# Nanobody variants against a DUF3067 domain-containing protein

The target was a DUF3067 domain-containing protein from Cyanobacteriota.

Target sequence: MTGQELRQMLIDKWGHSYDVQLRRSQGKIFLQVMWKYLEQASFPMTEDEYQAHLDTIANYLHALGGTMQVQTFITQTRDRPRLGKAVSIPLDLGERASEWIL

Starting nanobody, numbered sequentially along the chain: EVQLVESGGGVVQPGGSLRLSCAASGFTIRNEFMRWYRQAAGIERELIASIGRSGQIKYVKSVKGRFTISRDNSENTMYLQMNSLRAEDTGLYYCATLIPDEDTDIIIMHWGQGTLVTVSS

The predicted pose of the binder on its target:
Amino acid sequence: MTGQELRQMLIDKWGHSYDVQLRRSQGKIFLQVMWKYLEQASFPMTEDEYQAHLDTIANYLHALGGTMQVQTFITQTRDRPRLGKAVSIPLDLGERASEWIL
Amino acid sequence: EVQLVESGGGVVQPGGSLRLSCAASGFTIRNEFMRWYRQAAGIERELIASIGRSGQIKYVKSVKGRFTISRDNSENTMYLQMNSLRAEDTGLYYCATLIPDEDTDIIIMHWGQGTLVTVSS
């Protein structure tokens, strides 16, 4: 998944190019879809900066193995980003290694 | 400053063994996810092994039973013991971690420079 594909998924779901961030909360990793978006006049990034940022996030998701998890969550969720409340997508980084032997 | 430095790569015959090291500085490896990736020529970097913050270990199928990830918290170093090496294990091996910014909790991924492993007859 490219940054442009991620952007298009956000537009298709919620109608805008939303800002996204990877954050740790309570010891877990989330992709957060923030309530601010590129199409707002007050948005602090240019389009080129926003696209570079999404490319970086998409690369992180690919490296973490979280791309399909994000796509599935966005498709299924009934939540939307709202002022002061991000949509938080949990990422499984292999913490539950039930089949792994050491 | 967060740094990761891989070492221990080299040339080895099929069936041979190598131990890779990932020396960490600027953070304590016990508190963070640590991962090994490899990149063969012309393909994307792939996850091969990870060790989680509570010590959970995961391997991909292609290395399970042959590779062992571990860490030495006193040396702040992660290891990858590679046994029964095959030609398809040839590639550049990277360690990586995810470090949250202390003010915002926004995560930045940090990579080492890589260490080259060549398995040839």

Every statement about binding rests on a predicted interface score, and the structures too were computed rather than measured.

## Round 1: isoleucine 57 to alanine, aspartate 105 to glycine

Together, these mutations were predicted to impair binding severely relative to the starting design, which remained the reference. In CDR2, Ile57 had made no stable target contact, while Asp105 in CDR3 had shared a backbone hydrogen bond with target Arg24. The variant could not be placed reliably. Glycine may have loosened CDR3, or alanine may have removed internal support from CDR2.

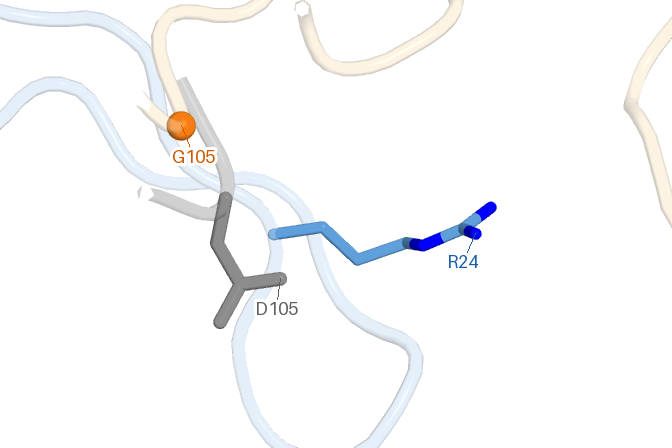
Aspartate 105 to glycine, overlaid on the earlier pose beside target Arg24, with the old residue gray, the new orange and the target blue. Each close-up shows one of several predicted models, with close polar atoms joined by dashes; the text counts only contacts that most of the models share.

## Round 2: phenylalanine 33 to isoleucine

This CDR1 mutation left predicted binding about the same and was not kept. Phe33 had rested against target Leu93, whereas isoleucine lay against target Glu95. Binder Glu44 gained packing with target His62, but binder Arg35 lost contacts with target Ala63 and Leu64, so the changes may have offset each other.

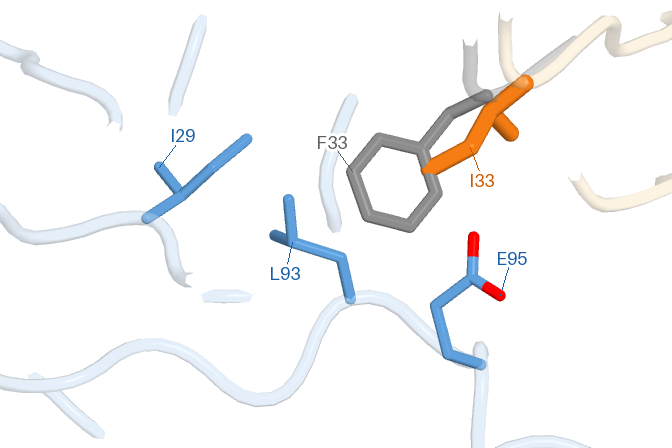
Phenylalanine 33 to isoleucine, with target Ile29, Leu93 and Glu95.

## Round 3: lysine 58 to isoleucine

The variant was comparable by the score, and the reference stood. In CDR2, Lys58 had leaned on target Trp100, while the shorter isoleucine met target Gly94. Neither the charge nor the tryptophan contact seemed essential at this stage.

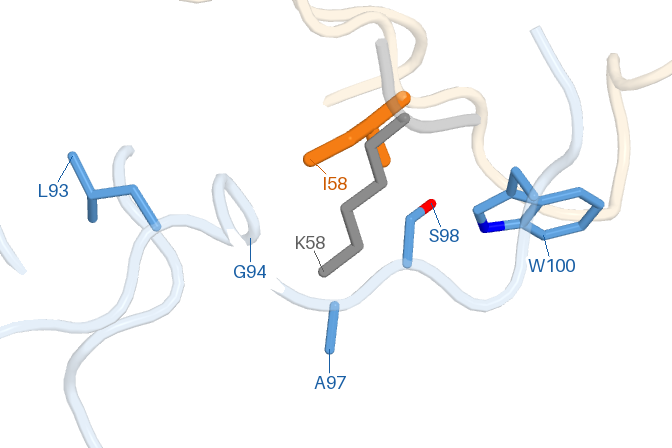
Lysine 58 to isoleucine, with target Leu93, Gly94 and Trp100.

## Round 4: phenylalanine 33 to methionine

The modelled interface improved, and this variant became the reference. Methionine only grazed target Leu93, against which the ring had packed, and binder Arg35 lost its packing with target Leu64. A flexible, unbranched chain may have fitted more easily than phenylalanine or isoleucine, but the contacts did not explain the gain.

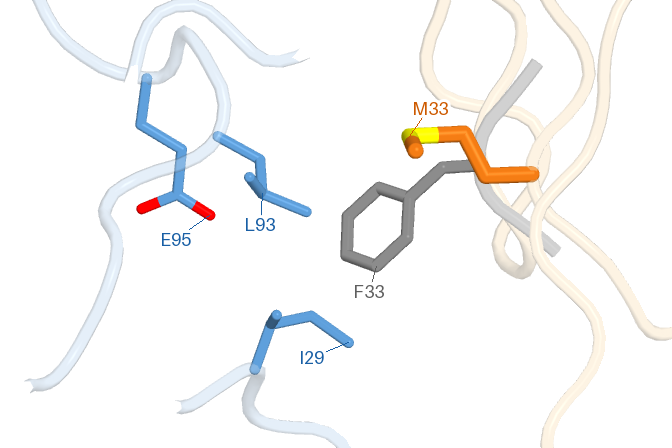
Phenylalanine 33 to methionine, with target Ile29, Leu93 and Glu95.

## Round 5: aspartate 105 to tyrosine

Tyrosine was predicted to diminish binding and was dropped. The backbone bond from this position to target Arg24 survived, but binder Lys64 lost a hydrogen bond to the backbone of target Leu102. The bulky ring may have altered how the nanobody sat.

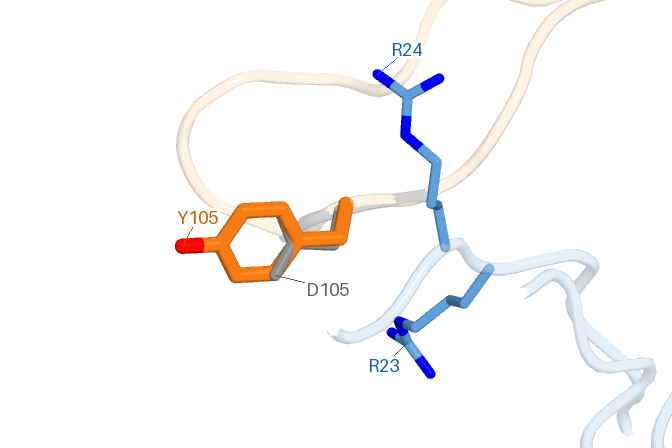
Aspartate 105 to tyrosine, with target Arg23 and Arg24.

## Round 6: aspartate 105 to alanine, isoleucine 108 to threonine

This CDR3 pair was superior by the score and joined Met33 in the reference. Ala105 preserved the backbone bond to target Arg24, and Thr108, like isoleucine, only brushed target Tyr60. Alanine is less flexible than glycine and much smaller than tyrosine, which may have suited backbone pairing. However, the contacts revealed no cause, and neither mutation was tested alone.

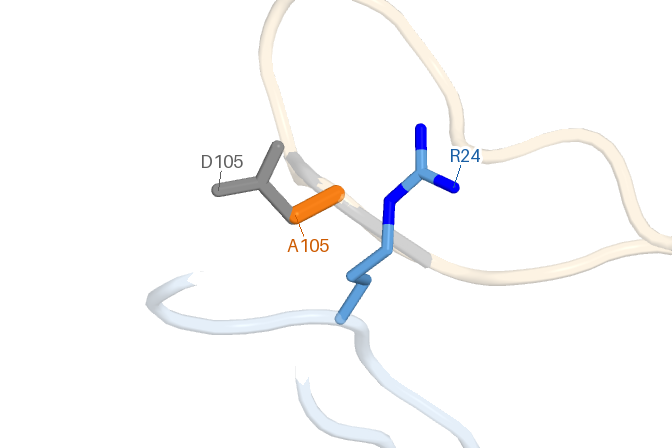
Aspartate 105 to alanine, with target Arg24.

## Round 7: arginine 53 to tyrosine, methionine 109 to tyrosine

The modelled interface deteriorated sharply, and the reference was retained. In CDR2, Arg53 had packed against target Arg24 despite their like charges. In CDR3, Met109 had lain against target Tyr60 and Ala63, with its backbone hydrogen-bonded to the former. No dependable pose emerged. A rigid ring may not have fitted where methionine did, though either mutation could have been responsible.

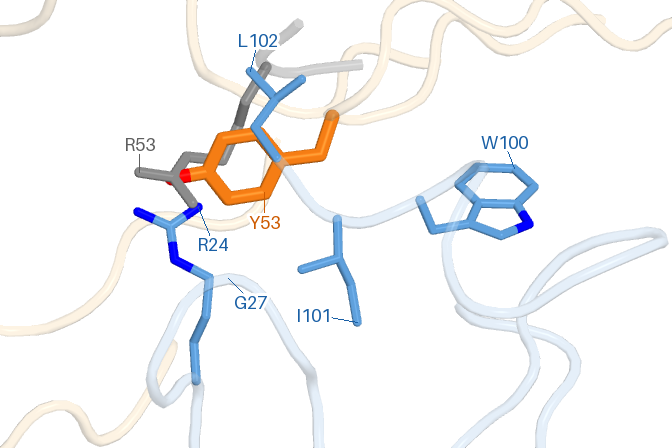
Arginine 53 to tyrosine, with target Arg24, Gly27 and Trp100 to Leu102.

## Round 8: serine 50 to isoleucine, arginine 53 to leucine

These CDR2 mutations were predicted to impair binding and were discarded. Leu53 removed the charge repulsion with target Arg24, but also the packing. Ile50 lightly touched target Leu93 and Gly94, where serine had had no lasting partner. Binder Arg35 and Lys58 gained contacts with target Leu64 and Gly94, respectively, apparently without making up the cost.

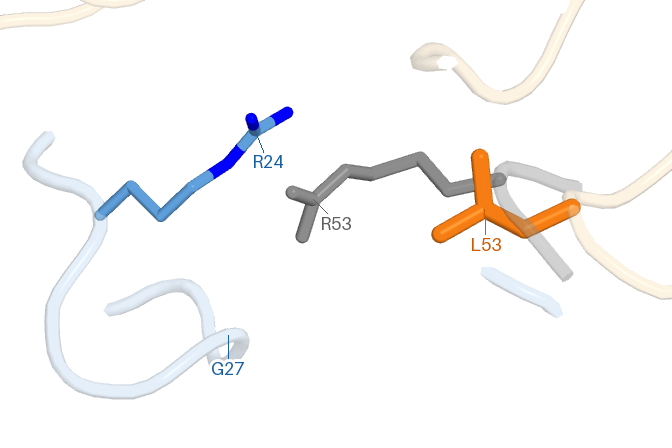
Arginine 53 to leucine, with target Arg24 and Gly27.

## Round 9: threonine 104 to tyrosine, isoleucine 106 to glutamine

The pair was far inferior by the score and was not adopted. The backbone of Thr104 had bonded to target Arg23, and Ile106 had packed against target Gln21 and Arg23. The variant's placement was uncertain. Threonine and isoleucine are beta-branched and favor extended backbones, so replacing both may have weakened the pairing of CDR3 with this target strand.

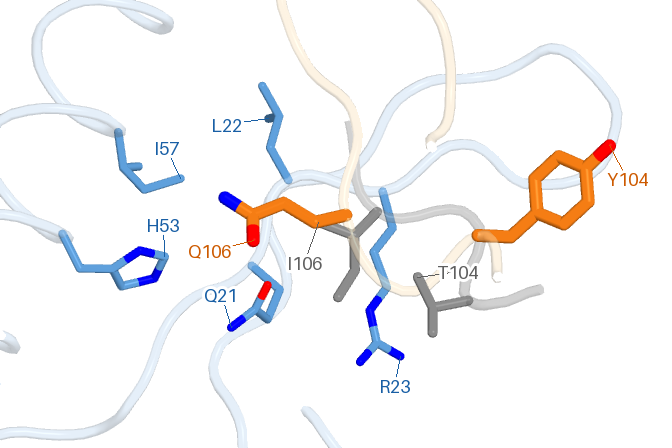
Threonine 104 to tyrosine and isoleucine 106 to glutamine, with target Gln21, Leu22 and Arg23.

## Round 10: glutamate 32 to tyrosine

This CDR1 mutation was predicted to boost binding and was carried into the reference. Glu32 had formed a salt bridge with target Arg24, whereas Tyr32 only skimmed target Glu99 and Trp100. The nanobody shifted, however: its Met33 now packed against target Glu95 and Glu99 and shared a backbone bond with target Trp100. Binder Arg53 left the like charge of target Arg24 and lay along target Ser98 to Leu102. The benefit probably came from this new seating more than from the tyrosine's own contacts.

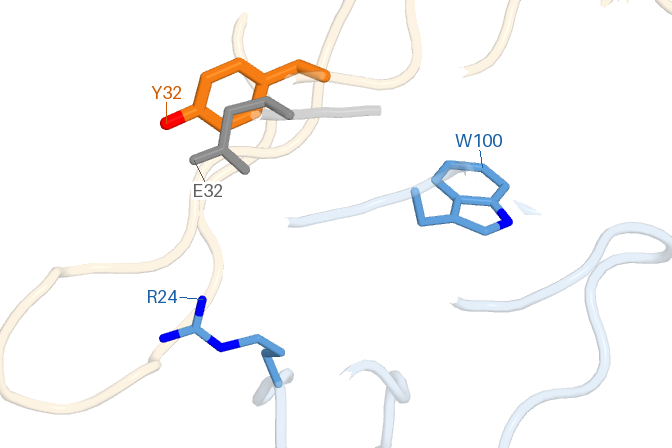
Glutamate 32 to tyrosine, with target Arg24 and Trp100.

## Round 11: arginine 53 to histidine, methionine 109 to tyrosine

Predicted binding was greatly diminished, leaving the reference unchanged. Arg53 had hydrogen-bonded to target Ser98 and Glu99 and packed along target Glu99 to Leu102, while Met109 had covered target Tyr60 and Ala63. The variant found no convincing pose. Histidine lacks arginine's reach, but Tyr109, also present in round 7, could have contributed too.

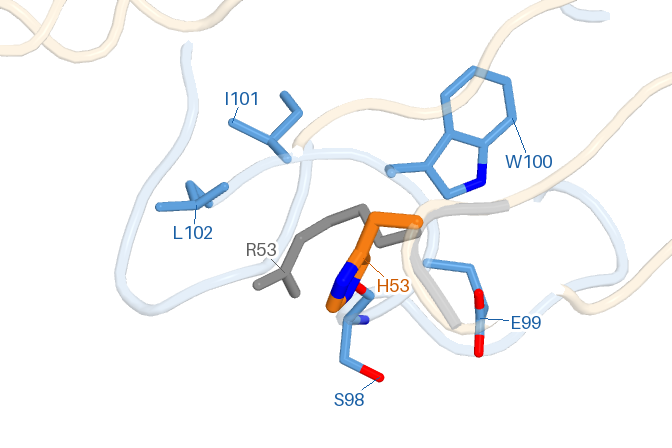
Arginine 53 to histidine, overlaid on the earlier pose, with target Ser98 to Leu102.

## Round 12: arginine 53 to methionine

With this mutation alone, the modelled interface deteriorated greatly, so arginine stayed. Methionine gave up the contacts along target Ser98 to Leu102 and barely reached target Arg24. Binder Ser50 also lost its bond to target Glu95, and binder Gln56 its packing against target Glu99. A long, flexible chain was apparently insufficient without arginine's charged, hydrogen-bonding tip.

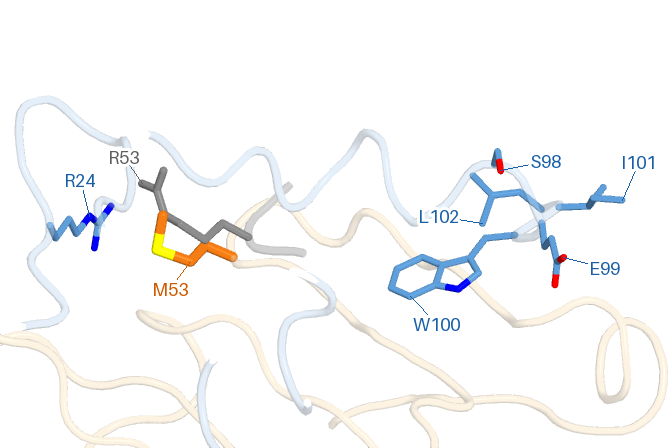
Arginine 53 to methionine, with target Arg24 and Ser98 to Leu102.

## Round 13: serine 54 to asparagine

Asparagine was inferior by the score and was set aside. Ser54 in CDR2 had bonded to target Glu99 through both backbone and hydroxyl, whereas Asn54 held no persistent contact. Binder Met33 and Arg35 also lost interactions with target Trp100. The longer amide probably could not reproduce serine's close fit to the glutamate.

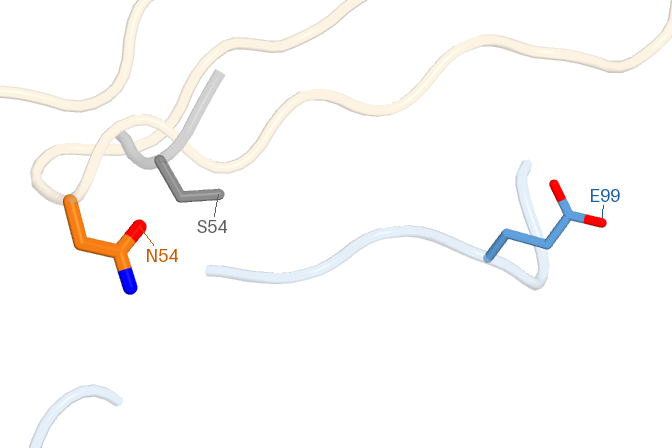
Serine 54 to asparagine, with target Glu99.

## Round 14: serine 50 to glycine

The mutation was predicted to impair binding, and the reference held. Glycine lacked the hydroxyl that had bonded to target Glu95. Binder Met33 also lost its packing against target Glu95 and Glu99 and its backbone bond to target Trp100, suggesting that the serine helped position this whole stretch.

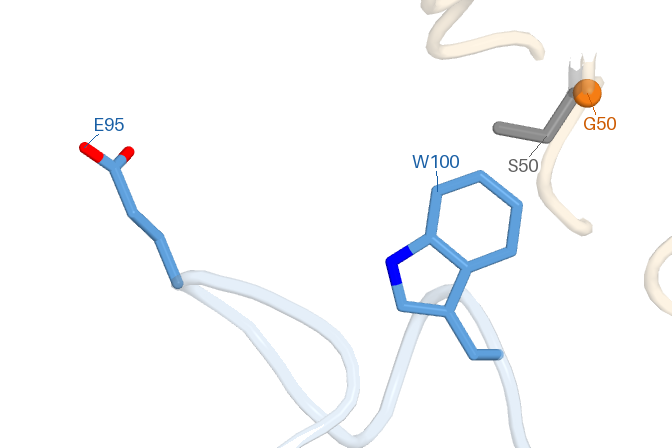
Serine 50 to glycine, with target Glu95 and Trp100.

## Round 15: leucine 98 to tyrosine

This CDR3 mutation was predicted to diminish binding strongly and was rejected. Tyrosine packed against target Leu64 and Trp100, just as leucine had. Yet binder Met33 and Arg35 lost interactions with that tryptophan, and binder Ser50 lost its bond to target Glu95. The larger ring may have nudged the tryptophan away from its other partners.

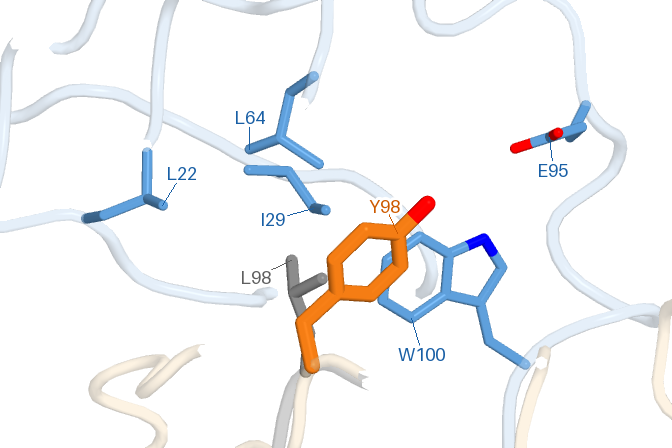
Leucine 98 to tyrosine, with target Leu64, Glu95 and Trp100.

## Round 16: arginine 35 to glycine

The variant was far inferior by the score, so the reference remained. Arg35 in CDR1 had rested against target Trp100, and glycine offered no replacement. The pose moved, costing binder Met33 contacts with target Glu95 and Trp100, and binder Ser50 its hydrogen bond. The long arginine had probably supported the tryptophan and the arrangement around it.

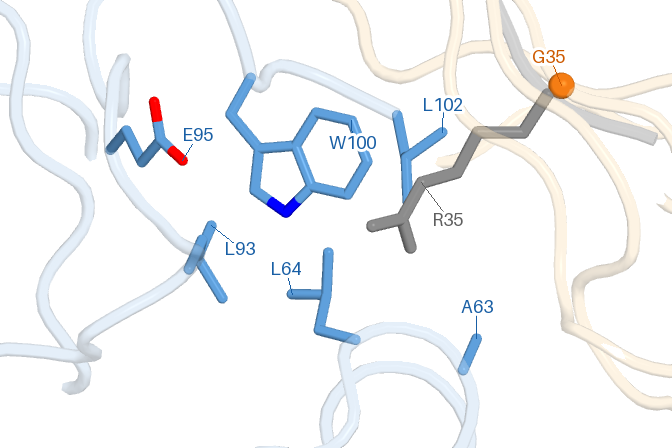
Arginine 35 to glycine, with target Ala63, Leu64, Glu95 and Trp100.

## Round 17: glycine 55 to proline

Predicted binding was essentially unchanged, and proline was not kept. Both residues made only glancing contact with target Glu99. Neighboring binder Gln56 gained packing with target Glu95 and hydrogen bonds with target Arg96 and Glu99. CDR2 seemed to tolerate the stiffer residue, although the added contacts brought no evident advantage.

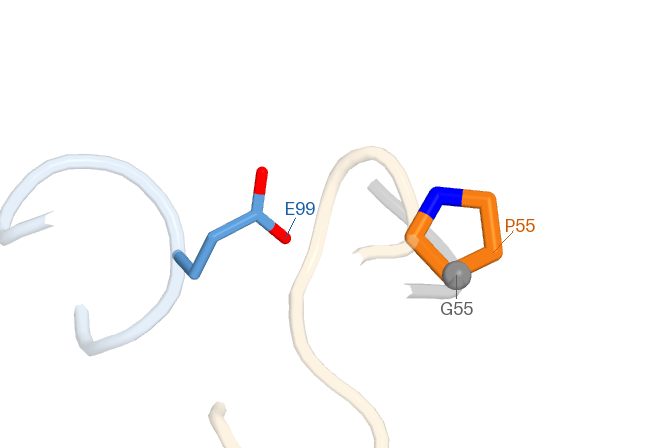
Glycine 55 to proline, with target Glu99.

## Round 18: threonine 104 to aspartate

The modelled interface held steady, as did the reference. Asp104 kept the hydrogen bond to target Arg23, which came from the binder's backbone and so did not require threonine. Beta-branching thus seemed unnecessary here, leaving Gln106 or the bulk of Tyr104 as possible causes of the result in round 9.

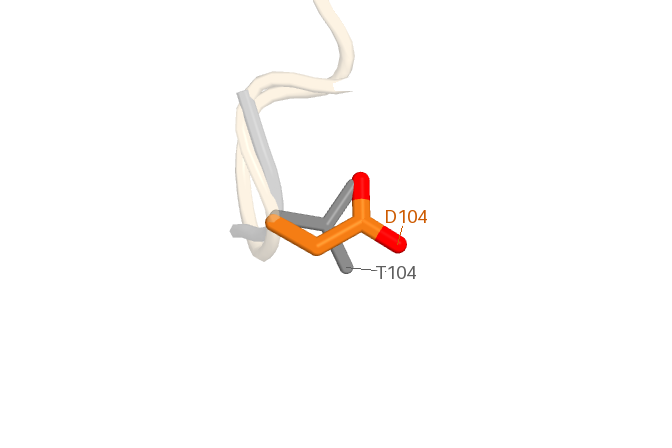
Threonine 104 to aspartate, with no target residue near enough to draw.

## Round 19: glycine 52 to lysine

Lysine at this CDR2 position was predicted to impair binding and was not retained. Glycine had scarcely met target Glu99, whereas lysine packed against it and formed a salt bridge with target Glu95. Binder Lys58 also paired with that Glu95, and binder Asn31 gained a backbone bond with target Leu102. However, binder Ser50 lost its bond to target Glu95, and binder Met33 and Arg53 lost interactions with target Glu99. The displaced contacts were apparently worth more than the new ones.

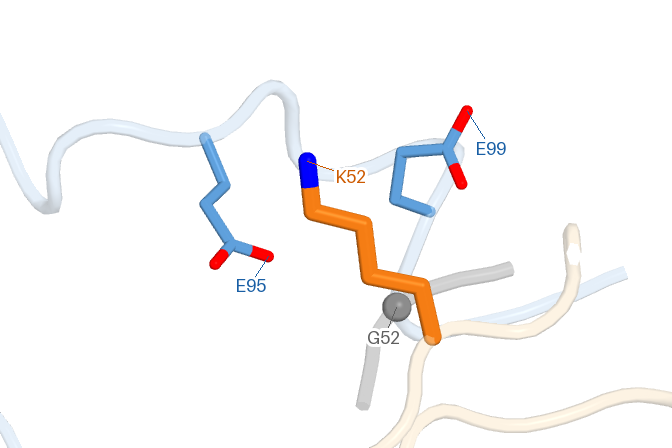
Glycine 52 to lysine, with target Glu95 and Glu99.

## The final design

The best design was the reference from round 10, far superior to the start by the score and with a confidently predicted interface. It combined glutamate 32 to tyrosine, phenylalanine 33 to methionine, aspartate 105 to alanine and isoleucine 108 to threonine.

Final sequence: EVQLVESGGGVVQPGGSLRLSCAASGFTIRNYMMRWYRQAAGIERELIASIGRSGQIKYVKSVKGRFTISRDNSENTMYLQMNSLRAEDTGLYYCATLIPDEDTAIITMHWGQGTLVTVSS

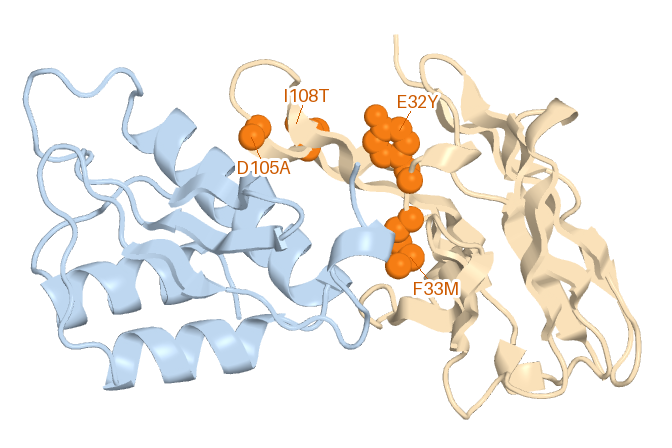
The final complex, with the target pale blue, the binder pale orange and side chains that differ from the start as orange spheres.

## What this target wants from a binder

The predictions favored a close fit around target Glu95 to Leu102, reached once binder position 32 held tyrosine instead of glutamate. On the binder, this called for flexible Met33, long Arg35 and moderately sized Leu98 around target Trp100. It also called for the reach and hydrogen bonding of Arg53, and the small hydroxyls of Ser50 and Ser54 facing target Glu95 and Glu99.

Along the target strand from Gln21 to Arg24, the favored design used backbone bonds from binder positions 104, 105 and 107, with a small alanine at 105 and hydrophobic packing from Pro100, Ile106 and Ile107. Binder Tyr37, Met109 and Trp111 covered the target helix around Ala63, although their individual importance was not tested.

The predictions disfavored replacing binder Arg35 or Arg53, removing either serine hydroxyl, and adding bulk at binder positions 52, 98 or 105. Tyrosine at 104 or 109, glycine at 105 and glutamine at 106 were suspect, but appeared only in paired mutations. Positions 55, 58 and 104 each tolerated a single substitution. Overall, preserving the network around target Trp100 was favored over adding salt bridges at its expense.